# A helical minibinder against a plant C2 domain protein

The target was a C2 domain-containing protein from flowering plants (Mesangiospermae), and the sequence used may represent a single domain of it. The site spanned several strands, a neighbouring helix and a loop near the C-terminus.

Target sequence: MGDTLTENSGGRQSSSLMDSLLGLLRIRVKRGINLAVRDVRSSDPYLVVRMGKQKLKTRVVKKDVNPEWNEDLTLSVTDSNLPIMLTVYDHDTFSMDDKMGDAEFNIKSYIEALKMNLDSDLPSGTIITRVQPSRQNCLAEESCIMWNEGKVIQDLCLRLRNVECGEVEVQLQWIDLPGCKGL

Starting binder, 63 residues: DLLAKLKRMKIELEKMAGNGDSGVEVLLDAVEQLINQVEKGNDDVEDIYEMIKEILKEMKEKQ

A model of the two together, with the target as the first chain:
Amino acid sequence: MGDTLTENSGGRQSSSLMDSLLGLLRIRVKRGINLAVRDVRSSDPYLVVRMGKQKLKTRVVKKDVNPEWNEDLTLSVTDSNLPIMLTVYDHDTFSMDDKMGDAEFNIKSYIEALKMNLDSDLPSGTIITRVQPSRQNCLAEESCIMWNEGKVIQDLCLRLRNVECGEVEVQLQWIDLPGCKGL
Amino acid sequence: DLLAKLKRMKIELEKMAGNGDSGVEVLLDAVEQLINQVEKGNDDVEDIYEMIKEILKEMKEKQ
Repeated sequence: MGDTLTENSGGRQSSSLMDSLLGLLRIRVKRGINLAVRDVRSSDPYLVVRMGKQKLKTRVVKKDVNPEWNEDLTLSVTDSNLPIMLTVYDHDTFSMDDKMGDAEFNIKSYIEALKMNLDSDLPSGTIITRVQPSRQNCLAEESCIMWNEGKVIQDLCLRLRNVECGEVEVQLQWIDLPGCKGL
Repeated sequence: DLLAKLKRMKIELEKMAGNGDSGVEVLLDAVEQLINQVEKGNDDVEDIYEMIKEILKEMKEKQ
């Protein structure tokens, strides 16, 4: 933006967010699958989610390369074109945490499904869109976007990069706050 | 204290939910998610709290 004046008023932050917020993205970090070993025979994994400047993390699951986090991390979304970045770390009390791989995904197809304004009388389990694995994404398998109990959800299984093995399963939900910009 | 503010807002929303307002139910779900995040130490949610507070104020003014 070519604004010649610097805005640094903290009092307008909530009003500015109301004008730009599309909604809240709830990411359920379900589990890791066959994660890499970093601590002799196992690892103490946790997962970090980033979108723009936002950074959220799960708890650490000790000595488990198949951790079941089942933890919700919720992001505010003002720019739906920003990717969701995931990094898995091995927690080490006495040294820097080692990376156990990373992945990314975009929410473009998910947002398109949300914008369809689907009728609330659709049966749960109705598939809206299927996103296929490709060379340009981290999907380990087909990702379904579906109508479930009045909500559009997407399940993703992501193959981790920069590591010898491992996948992460996540599920997306959307919270459409009344009174903000919206989709 | 942000956690305390969120918990007070949850109580207020729970009282309002008895009226069957679907917008109130969405806000309650959002506040419950924020409480959970703050309890885990993911505390960068004050902007969302202030926005929900403003939404709540506007909803009360319409009634």

All structures were modelled, and each effect came from comparing predicted interfaces, with nothing measured.

In the starting model, the binder's helix 2 lay across the target's Arg26, Glu71, Asp72 and Thr74 and reached its Pro178. The binder's following loop met target Leu56 and Lys57, while helix 3 covered target Leu17, Met18, Leu21 and Leu24. Each variant was made from the current lead, initially the starting binder, and compared with it. Changes were carried forward only where stated.

## Along helices 2 and 3

V26W with N36K, both in helix 2, came out far behind in the prediction. The binder's Val26 had only grazed the target stretch from Ile175 to Pro178, and its Asn36 had no steady partner. The variant could not be placed reliably. Tryptophan may have been too bulky there, but the changes were not separated.

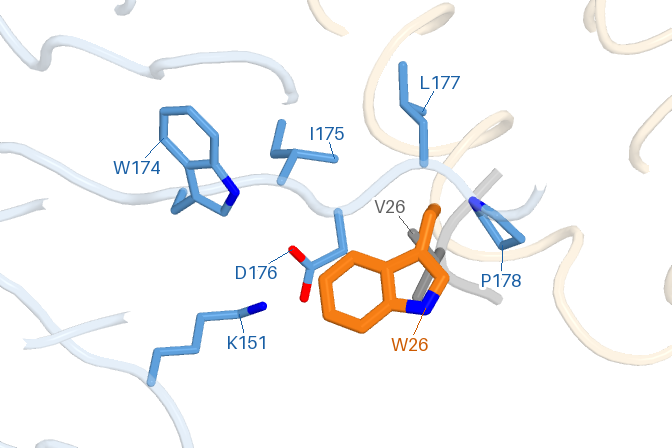
V26W beside target Ile175 to Pro178, with the old side chain in gray, the new one in orange and target residues in blue. These views use one predicted model apiece and draw its polar contacts as dashes; a bond that most other predictions lack is treated as absent in the text.

D29E with M51Q was about level with the current lead. In helix 2, the longer Glu29 kept the salt bridge to target Arg26, added one to Lys151 and rested against Ile175. In helix 3, Met51 had touched target Leu17, Met18 and Leu21, whereas polar Gln51 retained only Met18. The binder shifted, and better charge pairing may have offset weaker hydrophobic packing.

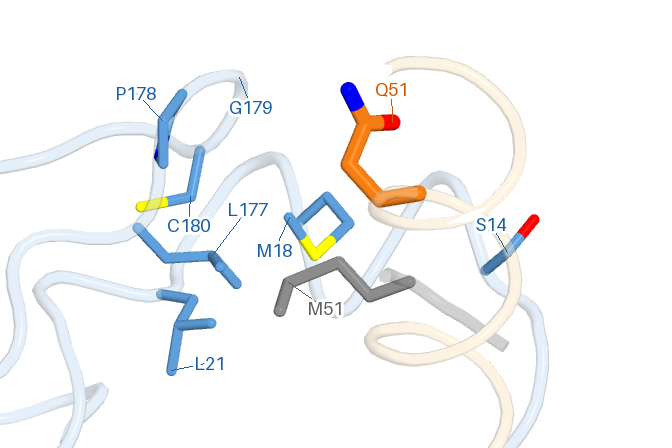
M51Q with target Met18, Leu21 and Leu177 to Cys180.

D47I alone, in helix 3, was a poorer predicted binder. Asp47 had brushed target Leu17, but the isoleucine settled against target Lys53 in a shifted pose. The binder's Gln37 lost its hydrogen bond to the target's Thr74 backbone, and its Lys40 stopped packing against Glu71. New contacts elsewhere apparently did not compensate.

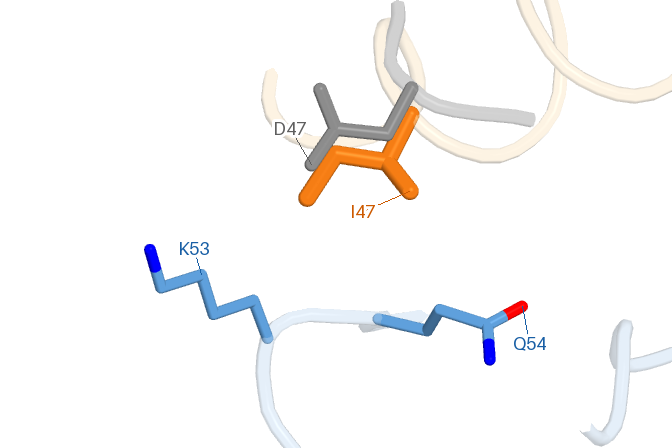
D47I near target Lys53 and Gln54, with the old binder overlaid on the new pose.

D47I combined with E61K also fell behind. Ile47 again met target Lys53, with the same losses at Thr74 and Glu71. Binder position 61, in helix 3, had no lasting target contact with either charge, so the result probably reflected D47I.

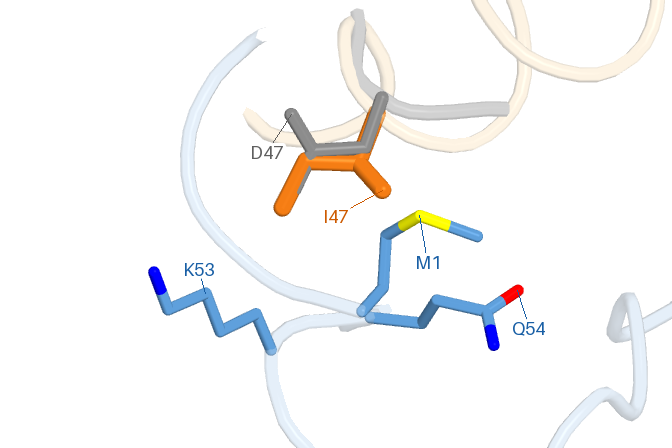
D47I in the E61K variant near target Lys53 and Gln54, with the old binder superimposed on the new pose.

## Around the target's Arg26 and Pro178

L27N with Q33H was a much poorer predicted binder. In helix 2, Leu27 had rested on target Pro178 and Gln33 on target Arg26. No dependable pose emerged, so the new contacts were unknown. Asparagine offers a proline ring little nonpolar surface, and histidine is less flexible than glutamine; either could have mattered.

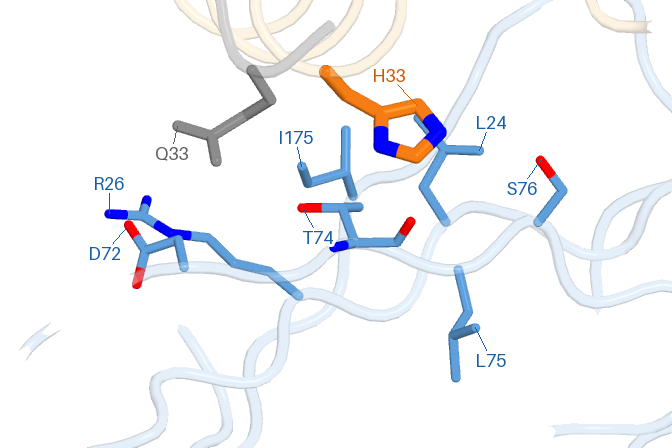
Q33H among target Arg26, Asp72, Thr74 and Ile175.

The prediction put D29Q with E50A behind the current lead. The binder's Asp29 had paired with target Arg26, while Glu50 in helix 3 had only skimmed target Ser14. The variant's placement was uncertain. Neutral glutamine cannot form a salt bridge, making D29Q the likelier cause, though it was not tested alone.

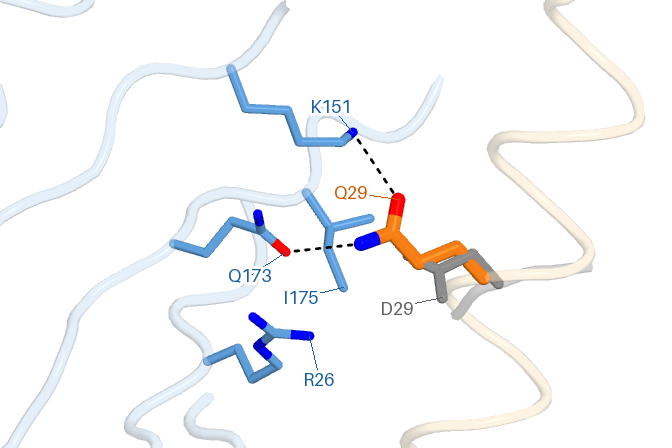
D29Q facing target Arg26, Lys151, Gln173 and Ile175.

L27N with D47E came out behind too. Asn27 scarcely reached target Pro178, where leucine had packed, although the longer Glu47 now lay against target Leu17. As the pose moved, helix 3 gave up contacts from Ile48 to target Ser76 and from Glu54 to target Met18. This again suggested that binder position 27 preferred a nonpolar side chain.

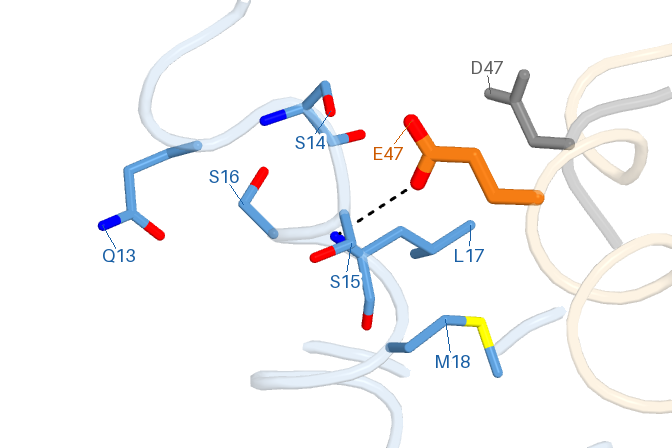
D47E beside target Ser14, Leu17 and Met18.

G23K, in the loop before helix 2, left predicted binding essentially unchanged. Glycine had hardly met target Pro178, and the lysine packed against it. The added contact brought no evident benefit, perhaps because a flexible side chain gains little at the rim of an interface.

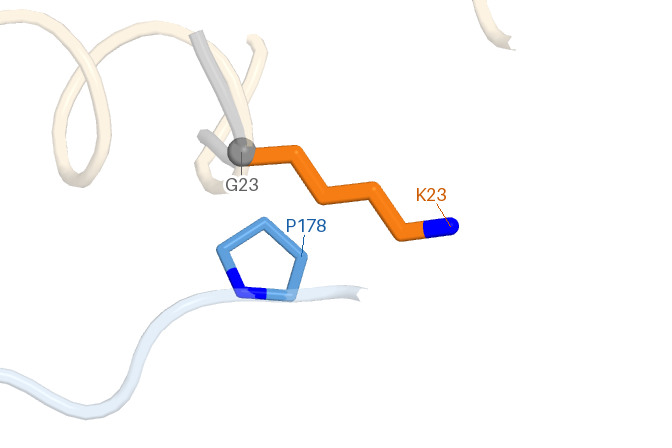
G23K next to target Pro178.

## The connecting loop and the target's Thr74 strand

N42E with M51R made a poorer predicted binder. The binder's loop residue Asn42 had packed against target Leu56 and hydrogen-bonded to the Lys57 backbone; glutamate lost that bond and only brushed Gln54 and Leu56. Arg51 kept target Met18 but lost Leu17 and Leu21, and the binder shifted. Charge may have suited neither the backbone contact nor the hydrophobic patch.

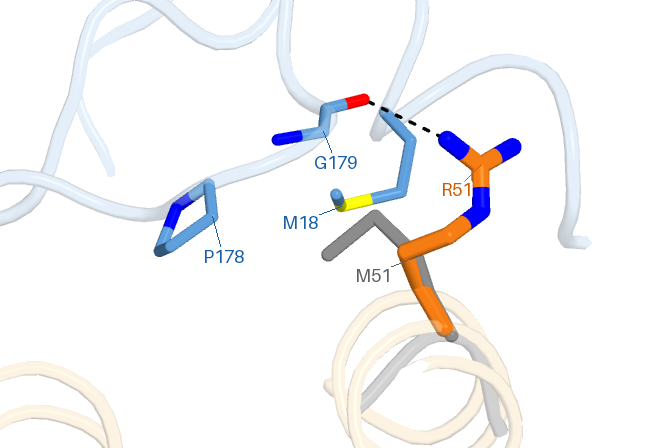
M51R near target Met18, Pro178 and Gly179, with the old binder overlaid on the new pose.

L27I with Q37V finished far behind in the prediction, without a trustworthy pose. The binder's Leu27 had contacted target Pro178, and its Gln37 had packed on target Thr74 and bonded to that residue's backbone. Valine's side chain cannot make that hydrogen bond, and both new residues are beta-branched, which helices tend to disfavor.

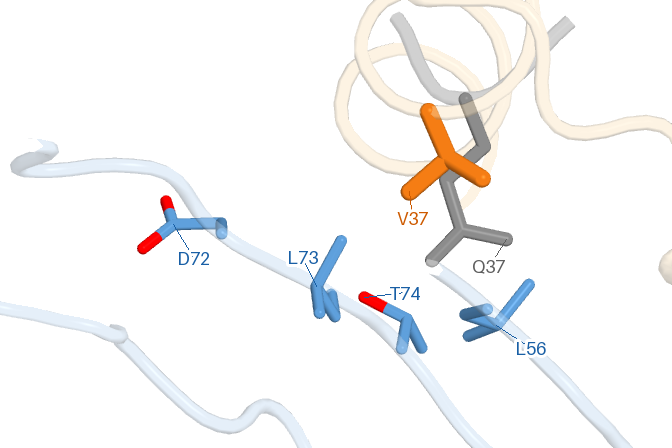
Q37V with target Leu56, Asp72, Leu73 and Thr74.

Q37L with E58W was likewise a far poorer predicted binder. Leucine suits a helix but also lacks the amide that had engaged target Thr74. In helix 3, tryptophan replaced a glutamate that had only grazed target Met18. With no convincing placement, the lost amide and the added bulk both remained possible causes.

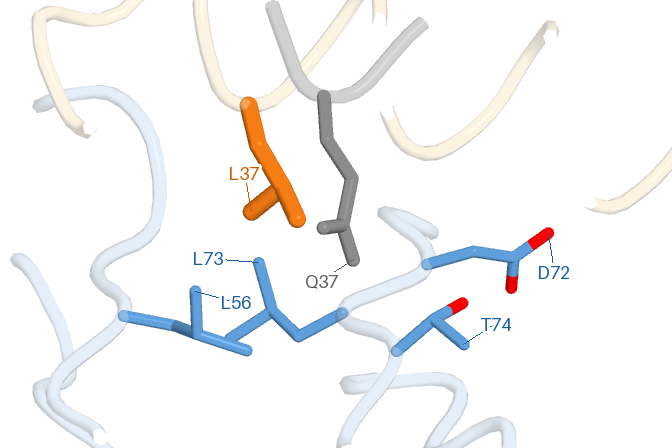
Q37L opposite target Leu56 and Asp72 to Thr74.

Q37G with I55W came out behind. Glycine removed the side chain that met target Thr74, while tryptophan enlarged a helix 3 residue that had rested on target Pro178. The pose was again uncertain. Every replacement of binder Gln37 had fared poorly, which suggested that its amide mattered, though each came with another change.

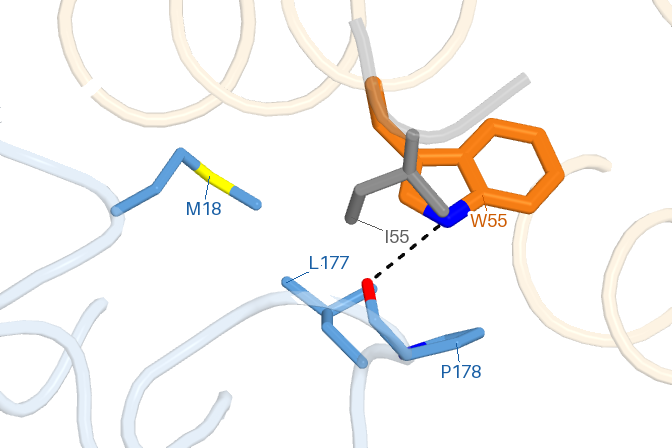
I55W near target Met18, Leu177 and Pro178.

## The polar face of helix 2 and the hydrophobic patch

V26T with D29E was a better predicted binder and became the current lead. Thr26 packed against target Leu177, which valine had merely brushed. Glu29 again bridged target Arg26 and Lys151 and touched Ile175, while binder Gln33 gained a hydrogen bond to target Asp72. Glutamate's extra reach plausibly helped, this time with Met51 intact, but the credit belonged to the pair.

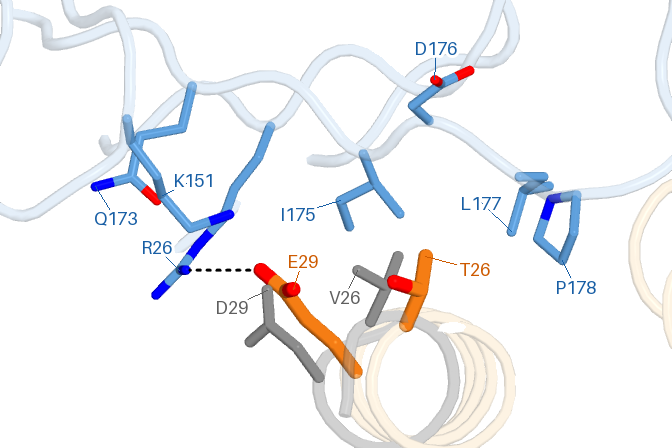
D29E and V26T with target Arg26, Lys151, Ile175 and Leu177.

Q33I with K53E came out roughly even with the new lead. Ile33 still packed against target Arg26 and Thr74 but lacked glutamine's hydrogen bonds to Asp72 and Thr74. Binder Glu29 also lost its bridge to target Lys151. Binder position 53, in helix 3, stayed clear of the target. The contacts did not explain why these losses cost so little.

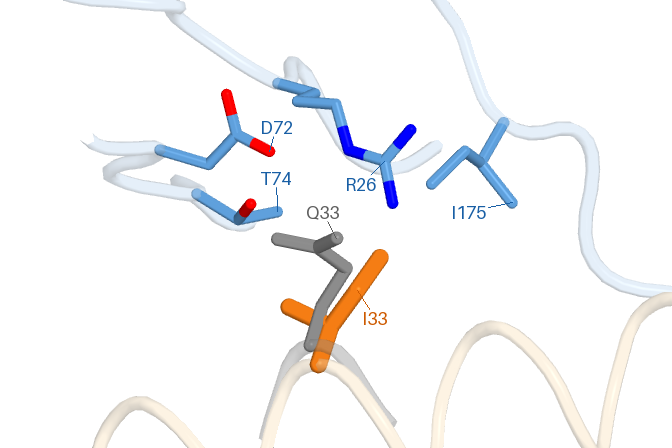
Q33I among target Arg26, Asp72, Thr74 and Ile175.

K40R with M51L came out ahead in the prediction, and both changes were carried forward. In helix 2, Arg40 preserved lysine's salt bridge to target Glu71 and bonded to the Asp72 backbone, a contact the current lead lacked. Leu51 kept target Leu17, Met18 and Cys180 but lost Leu21, and binder Ile55 gained target Leu177. Arginine's broader hydrogen-bonding group and leucine's compact nonpolar shape could each have contributed.

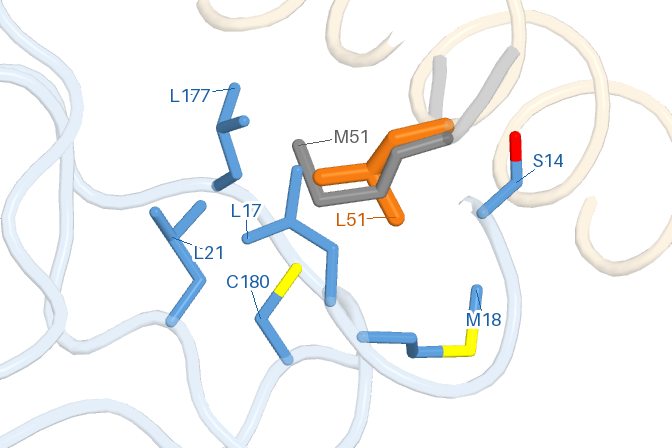
M51L against target Leu17, Met18, Leu21 and Cys180.

## The target's Lys57 strand and Pro178 loop

N42D with D47V was a much poorer predicted binder. Asp42 still touched target Leu56 but lost the hydrogen bond to the Lys57 backbone, perhaps because a carboxylate cannot donate one as asparagine does. Val47, like the aspartate before it, only skimmed target Leu17. Binder Gln37 also stopped packing on target Thr74. Neither change was isolated, and these modest differences did not fully explain so large a drop.

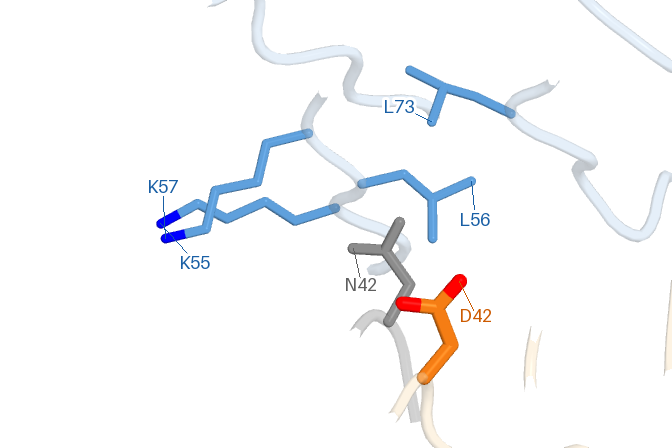
N42D beside target Lys55, Leu56, Lys57 and Leu73.

L27F alone came out ahead and was kept. Leucine had touched only target Pro178, whereas phenylalanine covered Leu177 as well, its broad ring probably suiting this nonpolar surface. Binder Thr26 traded its packing on target Leu177 for a hydrogen bond to the Asp176 backbone. In helix 3, Ile52 replaced Ile55 against target Leu177, and Ile48 gained target Leu21.

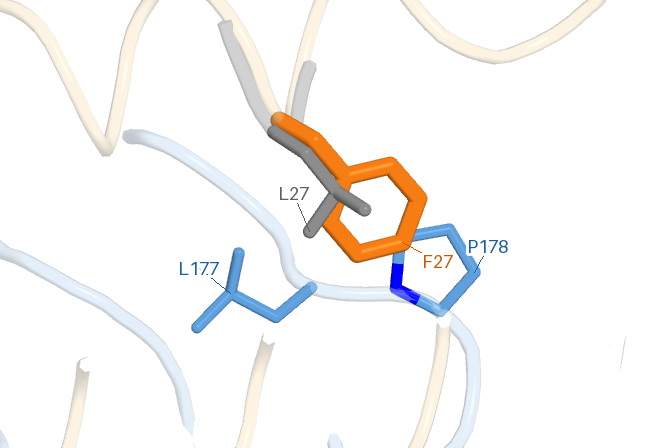
L27F against target Leu177 and Pro178.

## The whole interface

The best design carried V26T, L27F, D29E, K40R and M51L. It was a far better predicted binder than the starting design, with a confidently modelled interface.

Final binder: DLLAKLKRMKIELEKMAGNGDSGVETFLEAVEQLINQVERGNDDVEDIYELIKEILKEMKEKQ

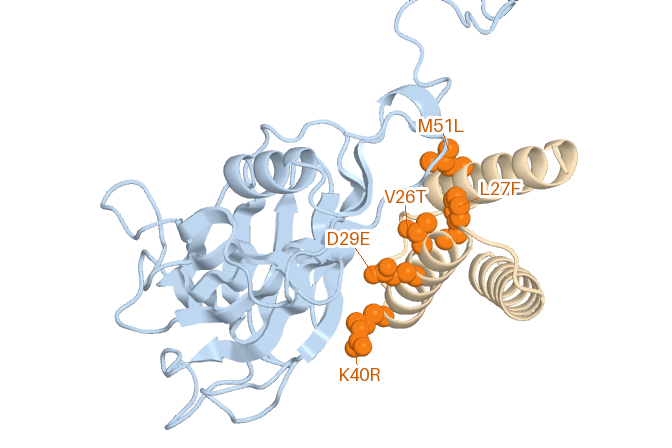
The final complex, with the target in pale blue, the binder in pale orange and side chains that differ from the start as orange spheres.

The predictions favored a polar helix 2 face flanked by hydrophobic packing. At binder position 27 they preferred phenylalanine over target Leu177 and Pro178, the only gain traced to a single change. They also favored a small hydroxyl-bearing residue at 26 beside target Asp176, a long acid at 29 between target Arg26 and Lys151, and arginine at 40 against target Glu71.

The binder's amides at 37 and 42 appeared worth preserving for the target backbone at Thr74 and Lys57, while position 33 tolerated isoleucine as well as glutamine. On helix 3, the favored design presented aliphatic side chains at 48, 51, 52 and 55 to the target's Leu17, Met18, Leu21, Leu24 and C-terminal loop.

The predictions argued against isoleucine at binder position 47. On the weaker evidence of paired changes, they also disfavored asparagine or isoleucine at 27, loss of the charge at 29, loss of the amide at 37, acids at 42, arginine at 51, and tryptophan at 26, 55 or 58.